The target is a bacterial DUF5675 domain-containing protein.

Target sequence: MHLLLTRRWFTLNSTIGDLTLDGQWLCFILEDVVRPSEAPKVYGATAIPYGCYEIALTHSPRFGRILPLLVGVPGFEGVRIHPGNTARDTEGCLLPGHSRTLDAVGQSRLAFASLFARLESAKLRAEKLTIEIVKG

Starting binder sequence: MSLEELFERADEKASELIDLFKKRPGAAEFGRRLVELFERIERGEREAFEEFFRLLERLREEAEREAAQ

Every structure and binding outcome here is a computer prediction, not a measurement.

Problem: If the binder carried L3R, would its predicted binding get stronger?

Solution: No, it is predicted to weaken sharply. Binder Leu3, in helix 1, has no stable contact with the target, and the arginine variant cannot be placed reliably, so contacts offer no explanation. The starting design remains the parent, the best design so far, on which each round builds.

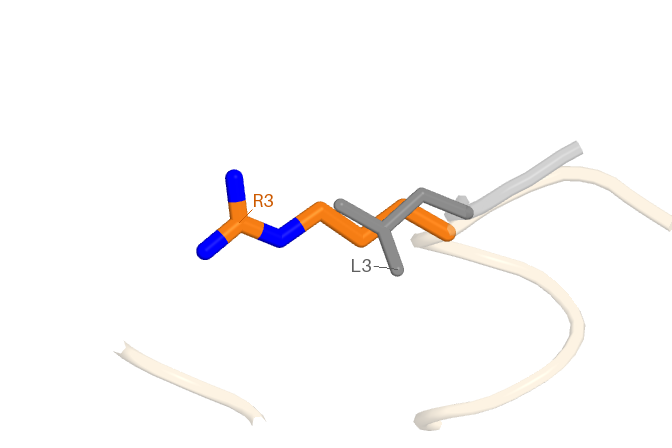
L3R overlaid on the parent's pose, old side chain gray and new orange; target residues, blue in close-ups, are too distant to appear. The close-ups each come from a single predicted structure, whose polar contacts are dashed; the text follows the consensus of the predictions, so the two can differ.

Problem: Estimate whether A10V, R32G and E42D together improve, impair or maintain binding.

Solution: They are expected to impair it greatly. Binder Val10 still meets target Leu110, and binder Asp42 keeps the hydrogen bonds to target His98 and Ser114 but no longer rests against the histidine. Binder Gly32 gives up a faint contact and may destabilize helix 2, though no single edit can be blamed.

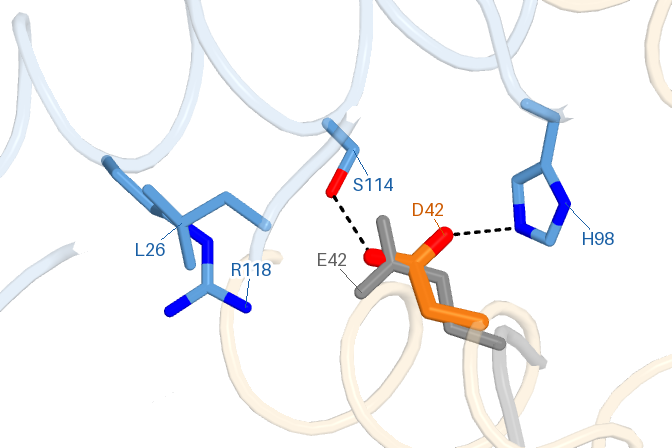
E42D with target His98, Ser114 and Arg118.

Problem: Rate G31P, L34F and V35Y together as positive, negative or null for predicted affinity.

Solution: Strongly negative, most likely. In the parent, Leu34 and Val35 lie against target Ala117; the variant has no dependable placement. Two aromatic rings may crowd this spot, and proline may distort helix 2.

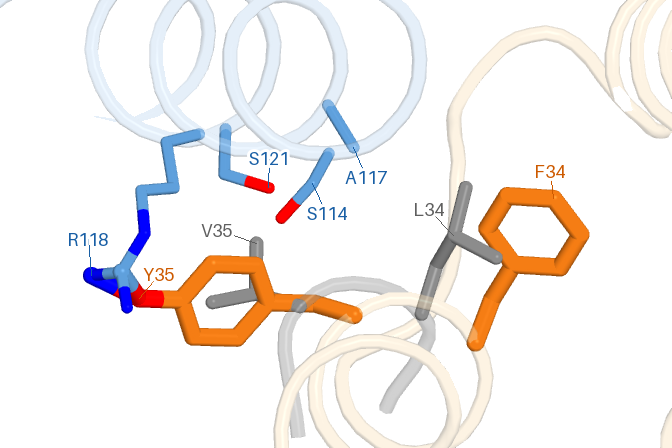
V35Y and L34F with target Ser114, Ala117, Arg118 and Ser121.

Problem: With K22I and A27P, would predicted binding get stronger?

Solution: Yes, it is predicted to strengthen, and this becomes the parent. Binder Ile22 keeps the lysine's contact with target Phe116 and adds target Ile66, while binder Pro27 only grazes target Leu124, as alanine does. A nonpolar side chain plausibly suits this hydrophobic patch, although the two edits are not separated.

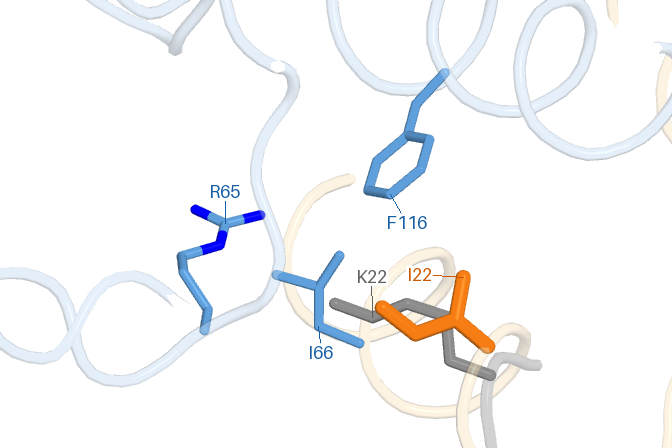
K22I with target Arg65, Ile66 and Phe116.

Problem: Do P27V and R32P improve, impair or maintain binding?

Solution: They are predicted to impair it. Binder residue 27 loses its light touch on target Leu124, and residue 32 its touch on target Arg125. Those contacts are marginal, so a proline interrupting the backbone hydrogen bonds of helix 2 may matter more.

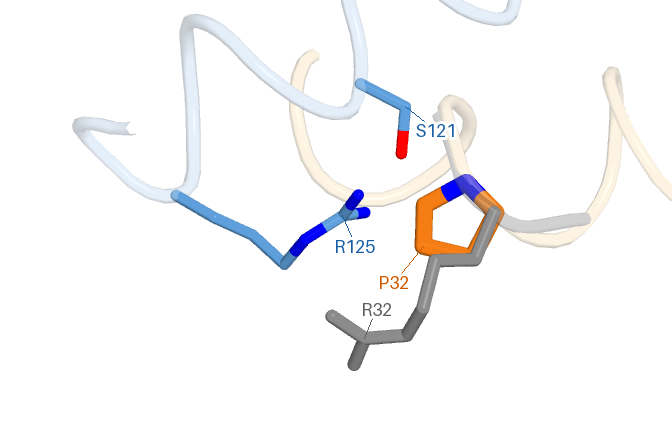
R32P with target Ser121 and Arg125.

Problem: Is S15D positive, negative or null for predicted affinity?

Solution: Positive, most likely, and the edit joins the parent. Binder Ser15, in helix 1, only brushes target Arg65, Pro83 and Arg109. Aspartate settles against both arginines and forms a salt bridge with Arg65, suggesting that a negative charge suits this basic patch.

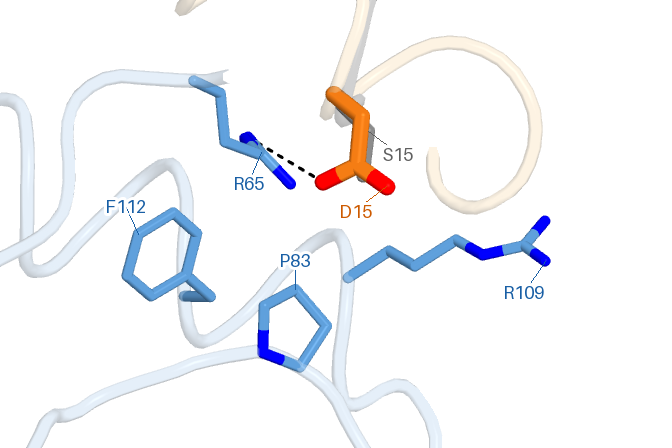
S15D with target Arg65, Pro83, Arg109 and Phe112.

Problem: If the binder carried I18F and P25Y, would predicted binding strengthen?

Solution: No, it is expected to weaken greatly. The parent's Ile18 nestles against target Ala113, Phe116 and Ala117, while its Pro25 makes no lasting contact. The variant cannot be positioned with confidence, and this round cannot separate the edits.

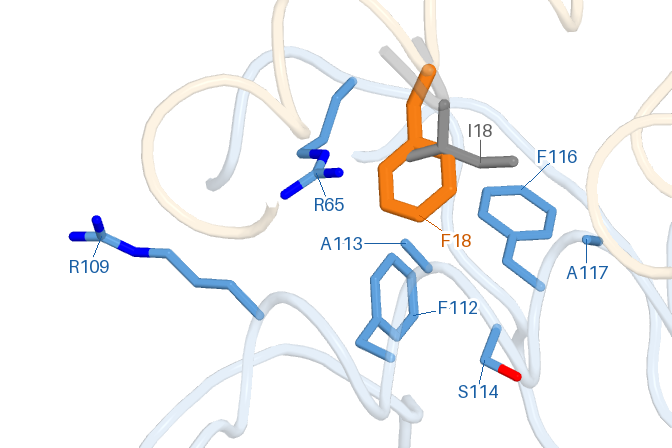
I18F overlaid on the parent's pose, with target Phe112, Ala113, Phe116 and Ala117.

Problem: Estimate whether P25Y alone improves, impairs or maintains binding.

Solution: It is predicted to impair it severely. Binder Pro25 makes no steady contact to lose, yet the variant has no reliable pose. Proline may help shape the turn at the end of helix 1 in this parent.

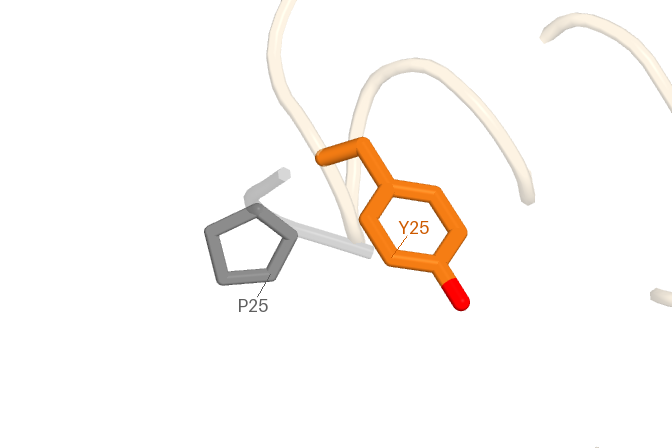
P25Y overlaid on the parent's pose, with no target residue near enough to draw.

Problem: Rate I18F, E29A and R32L together for predicted affinity: positive, negative or null?

Solution: Strongly negative, most likely. Binder Phe18 trades target Ala113 and Ala117 for Arg65 and Phe112, and binder Asp15 and Asp19 stop packing against that arginine. Binder residue 29 stays out of contact. Binder Leu32 removes a positive charge near target Arg125, but any relief appears insufficient.

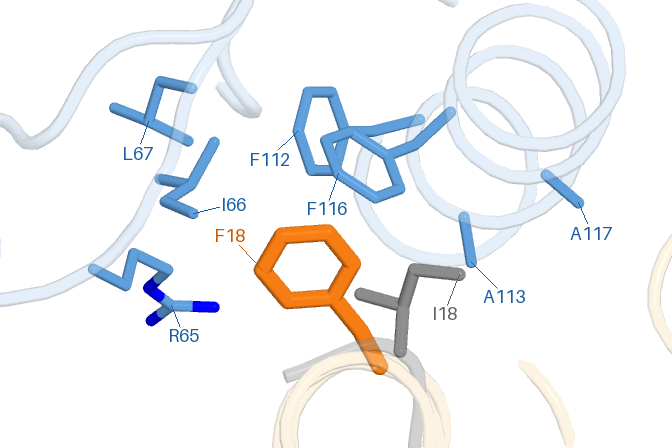
I18F with target Arg65, Phe112, Ala113, Phe116 and Ala117.

Problem: Would K13A with I18F strengthen predicted binding?

Solution: No, modelled binding weakens markedly. Binder residue 13 has no stable target contact either way. Binder Phe18 again lies against target Arg65, Phe112 and Phe116 and leaves the two target alanines, which casts suspicion on the shared edit.

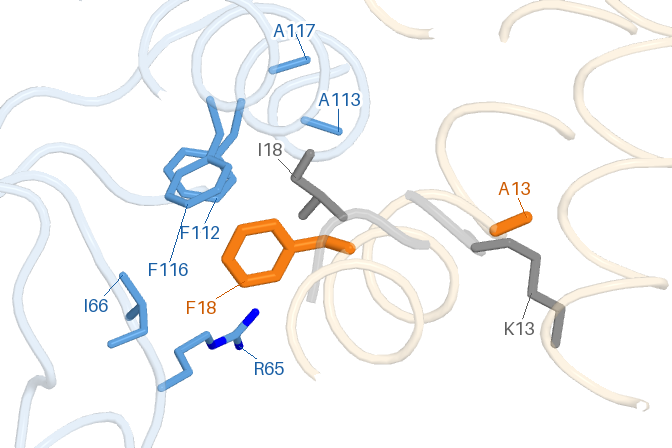
I18F and K13A with target Arg65, Phe112 and Phe116.

Problem: Do L3R, I18F and R32L together improve, impair or maintain binding?

Solution: They are expected to impair it greatly. Binder Phe18 retains only target Phe116 of isoleucine's three partners. Binder Arg3 makes no lasting contact and Leu32 merely skims target Ser121 and Arg125, so little seems to replace the lost packing.

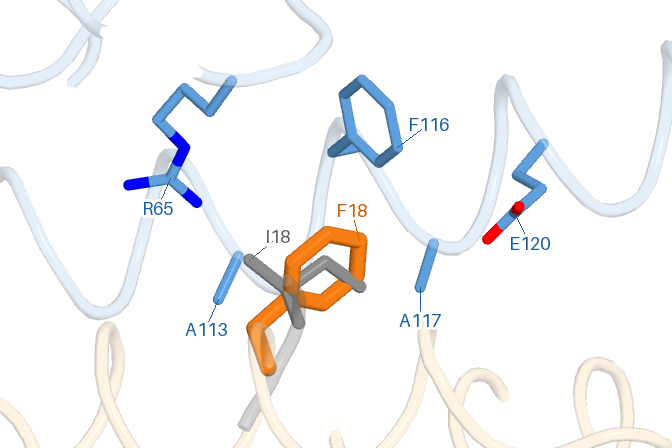
I18F with target Arg65, Ala113, Phe116, Ala117 and Glu120.

Problem: Rate L3R with I18F as positive, negative or null for predicted affinity.

Solution: Very negative, most likely. Binder Arg3 remains out of contact, and Phe18 again reaches only target Phe116. Binder Asp11 gains a hydrogen bond to the backbone of target Ser108, and binder Glu42 a salt bridge to target Arg118, but these apparently do not compensate.

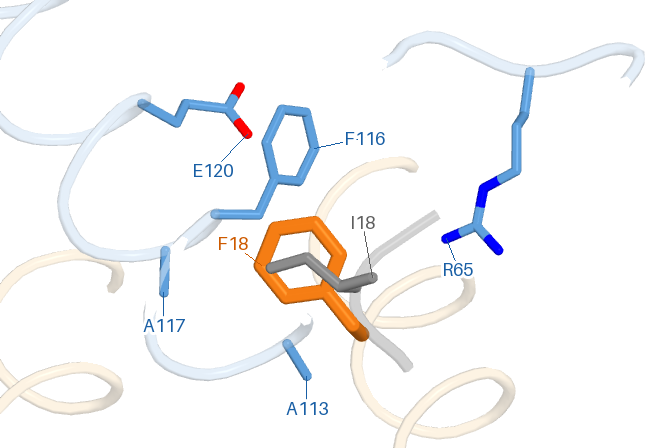
I18F beside target Ala113, Phe116 and Ala117.

Problem: If the binder carried E12A, L34D and F38M, would predicted binding get stronger?

Solution: No, it is predicted to fall steeply. Binder Phe38 spans target Leu110, Ala113, Ser114 and Ala117, whereas methionine reaches only the middle two. Binder Asp34 loses leucine's contact with target Ala117, and binder residue 12 still just grazes target Arg109. Thinner hydrophobic cover from helix 2 is a plausible cause.

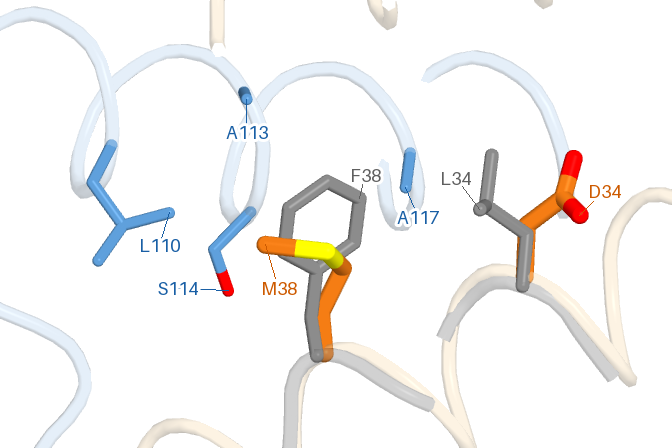
F38M and L34D with target Leu110, Ala113, Ser114 and Ala117.

Problem: Estimate whether I18F alone improves, impairs or maintains binding.

Solution: It is predicted to impair it severely, so this edit suffices to harm this parent. The ring exchanges target Ala113 and Ala117 for Arg65 and Phe112. Binder Asp15 and Asp19 lose their packing against target Arg65, and Asp19 its salt bridge too, suggesting that here the ring disturbs the charged cluster.

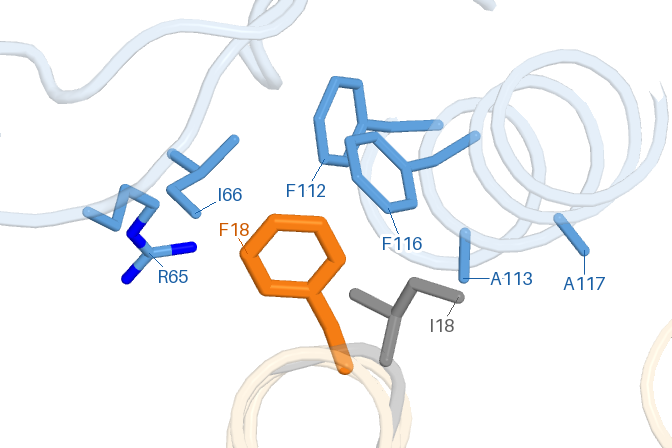
I18F with target Arg65, Ile66, Phe112 and Phe116.

Problem: Are I18L, L34K and E42D together positive, negative or null for predicted affinity?

Solution: Strongly negative, most likely. Binder Leu18 swaps target Ala117 for Phe112, and binder Lys34 leaves the same alanine for a salt bridge with target Glu120. Binder Asp42 keeps its hydrogen bonds and pairs with target Arg118. Salt bridges must compete with water and may not repay the altered packing.

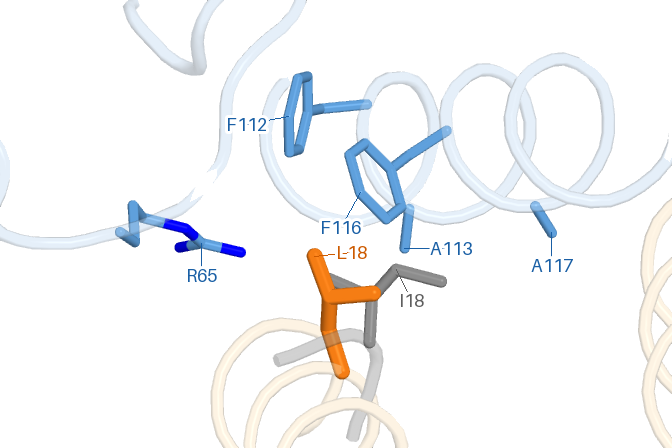
I18L with target Arg65, Phe112, Ala113, Phe116 and Ala117.

Problem: With I18F, P25Y and E29A, would predicted binding get stronger?

Solution: Yes, it is predicted to strengthen, and all three edits enter the parent. Binder Phe18 leaves the two target alanines but now reaches target Ile66 as well as Arg65, Phe112 and Phe116. Binder Pro27 also settles onto target Ile66 and Phe116, while binder Leu34 leaves target Ala117.

Neither Tyr25 nor Ala29 of the binder makes a stable contact, and I18F and P25Y fare badly both alone and paired. Adding E29A reverses the pair's result, though it does not rescue I18F alongside R32L. Perhaps Tyr25 and Ala29 together reshape the junction between the helices so that the ring fits.

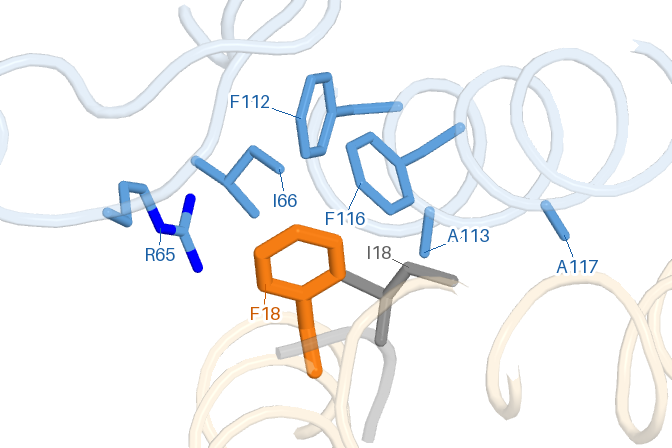
I18F among target Arg65, Ile66, Phe112 and Phe116.

Problem: Do F18V, I22W and P27R together improve, impair or maintain binding?

Solution: They are expected to impair it. Binder Val18 reaches only target Ala113 and Phe116, and binder Arg27 leaves target Ile66 and Phe116 while forming a salt bridge with target Glu120. Binder Trp22 meets target Ile66 and Glu120, but binder Asp19 and Glu42 lose their salt bridges. The new contacts seem a poor exchange for the old.

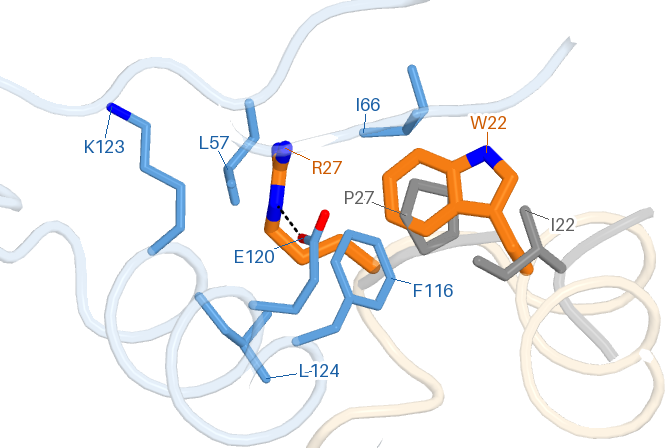
P27R and I22W with target Ile66, Phe116, Glu120, Lys123 and Leu124.

Problem: Rate A10Q with I41K as positive, negative or null for predicted affinity.

Solution: Strongly negative, most likely. In the parent, Ala10 sits against target Leu110 and Ile41 lightly touches it. The variant has no trustworthy pose, but long polar side chains may be ill suited to flanking that leucine.

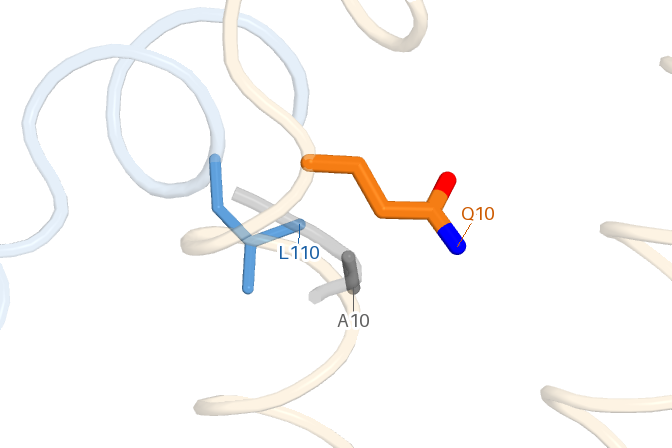
A10Q overlaid on the parent's pose, with target Leu110.

The best design overall carries S15D, I18F, K22I, P25Y, A27P and E29A. It is predicted to bind far better than the start, with a confidently modelled interface.

Final sequence: MSLEELFERADEKADELFDLFIKRYGPAAFGRRLVELFERIERGEREAFEEFFRLLERLREEAEREAAQ

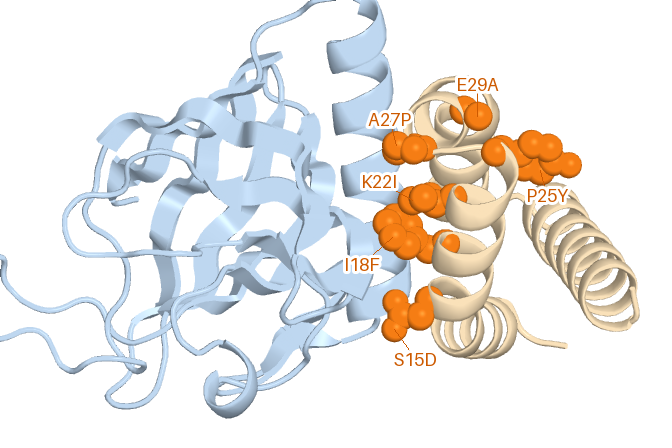
The final complex, target pale blue and binder pale orange, with side chains that differ from the start as orange spheres.

What, then, does this target want? The predictions favor hydrophobic cover along its helix: binder Phe7, Ala10, Ala14 and Phe38 around target Leu110, and binder Phe30, Val35 and Phe38 around target Ala117. They also favor nonpolar side chains over target Ile66 and Phe116, supplied by binder Phe18 and Pro27, although that phenylalanine succeeds only alongside both Tyr25 and Ala29.

Around this core, they favor acidic side chains. Binder Asp15 and Asp19 pair with target Arg65, and binder Glu39 and Glu42 with target Arg118. Binder Asp11 hydrogen bonds to the target backbone from Ser108 to Leu110, and binder Glu42 to target His98 and Ser114. Of these acids, only Asp15 has its benefit isolated.

The predictions disfavor arginine at binder position 3. With less certainty, since the edits come in groups, they also disfavor proline or glycine substitutions within helix 2 at positions 31 and 32, charge at 34, aromatic rings at both 34 and 35, loss of the ring at 38, and long polar side chains beside target Leu110.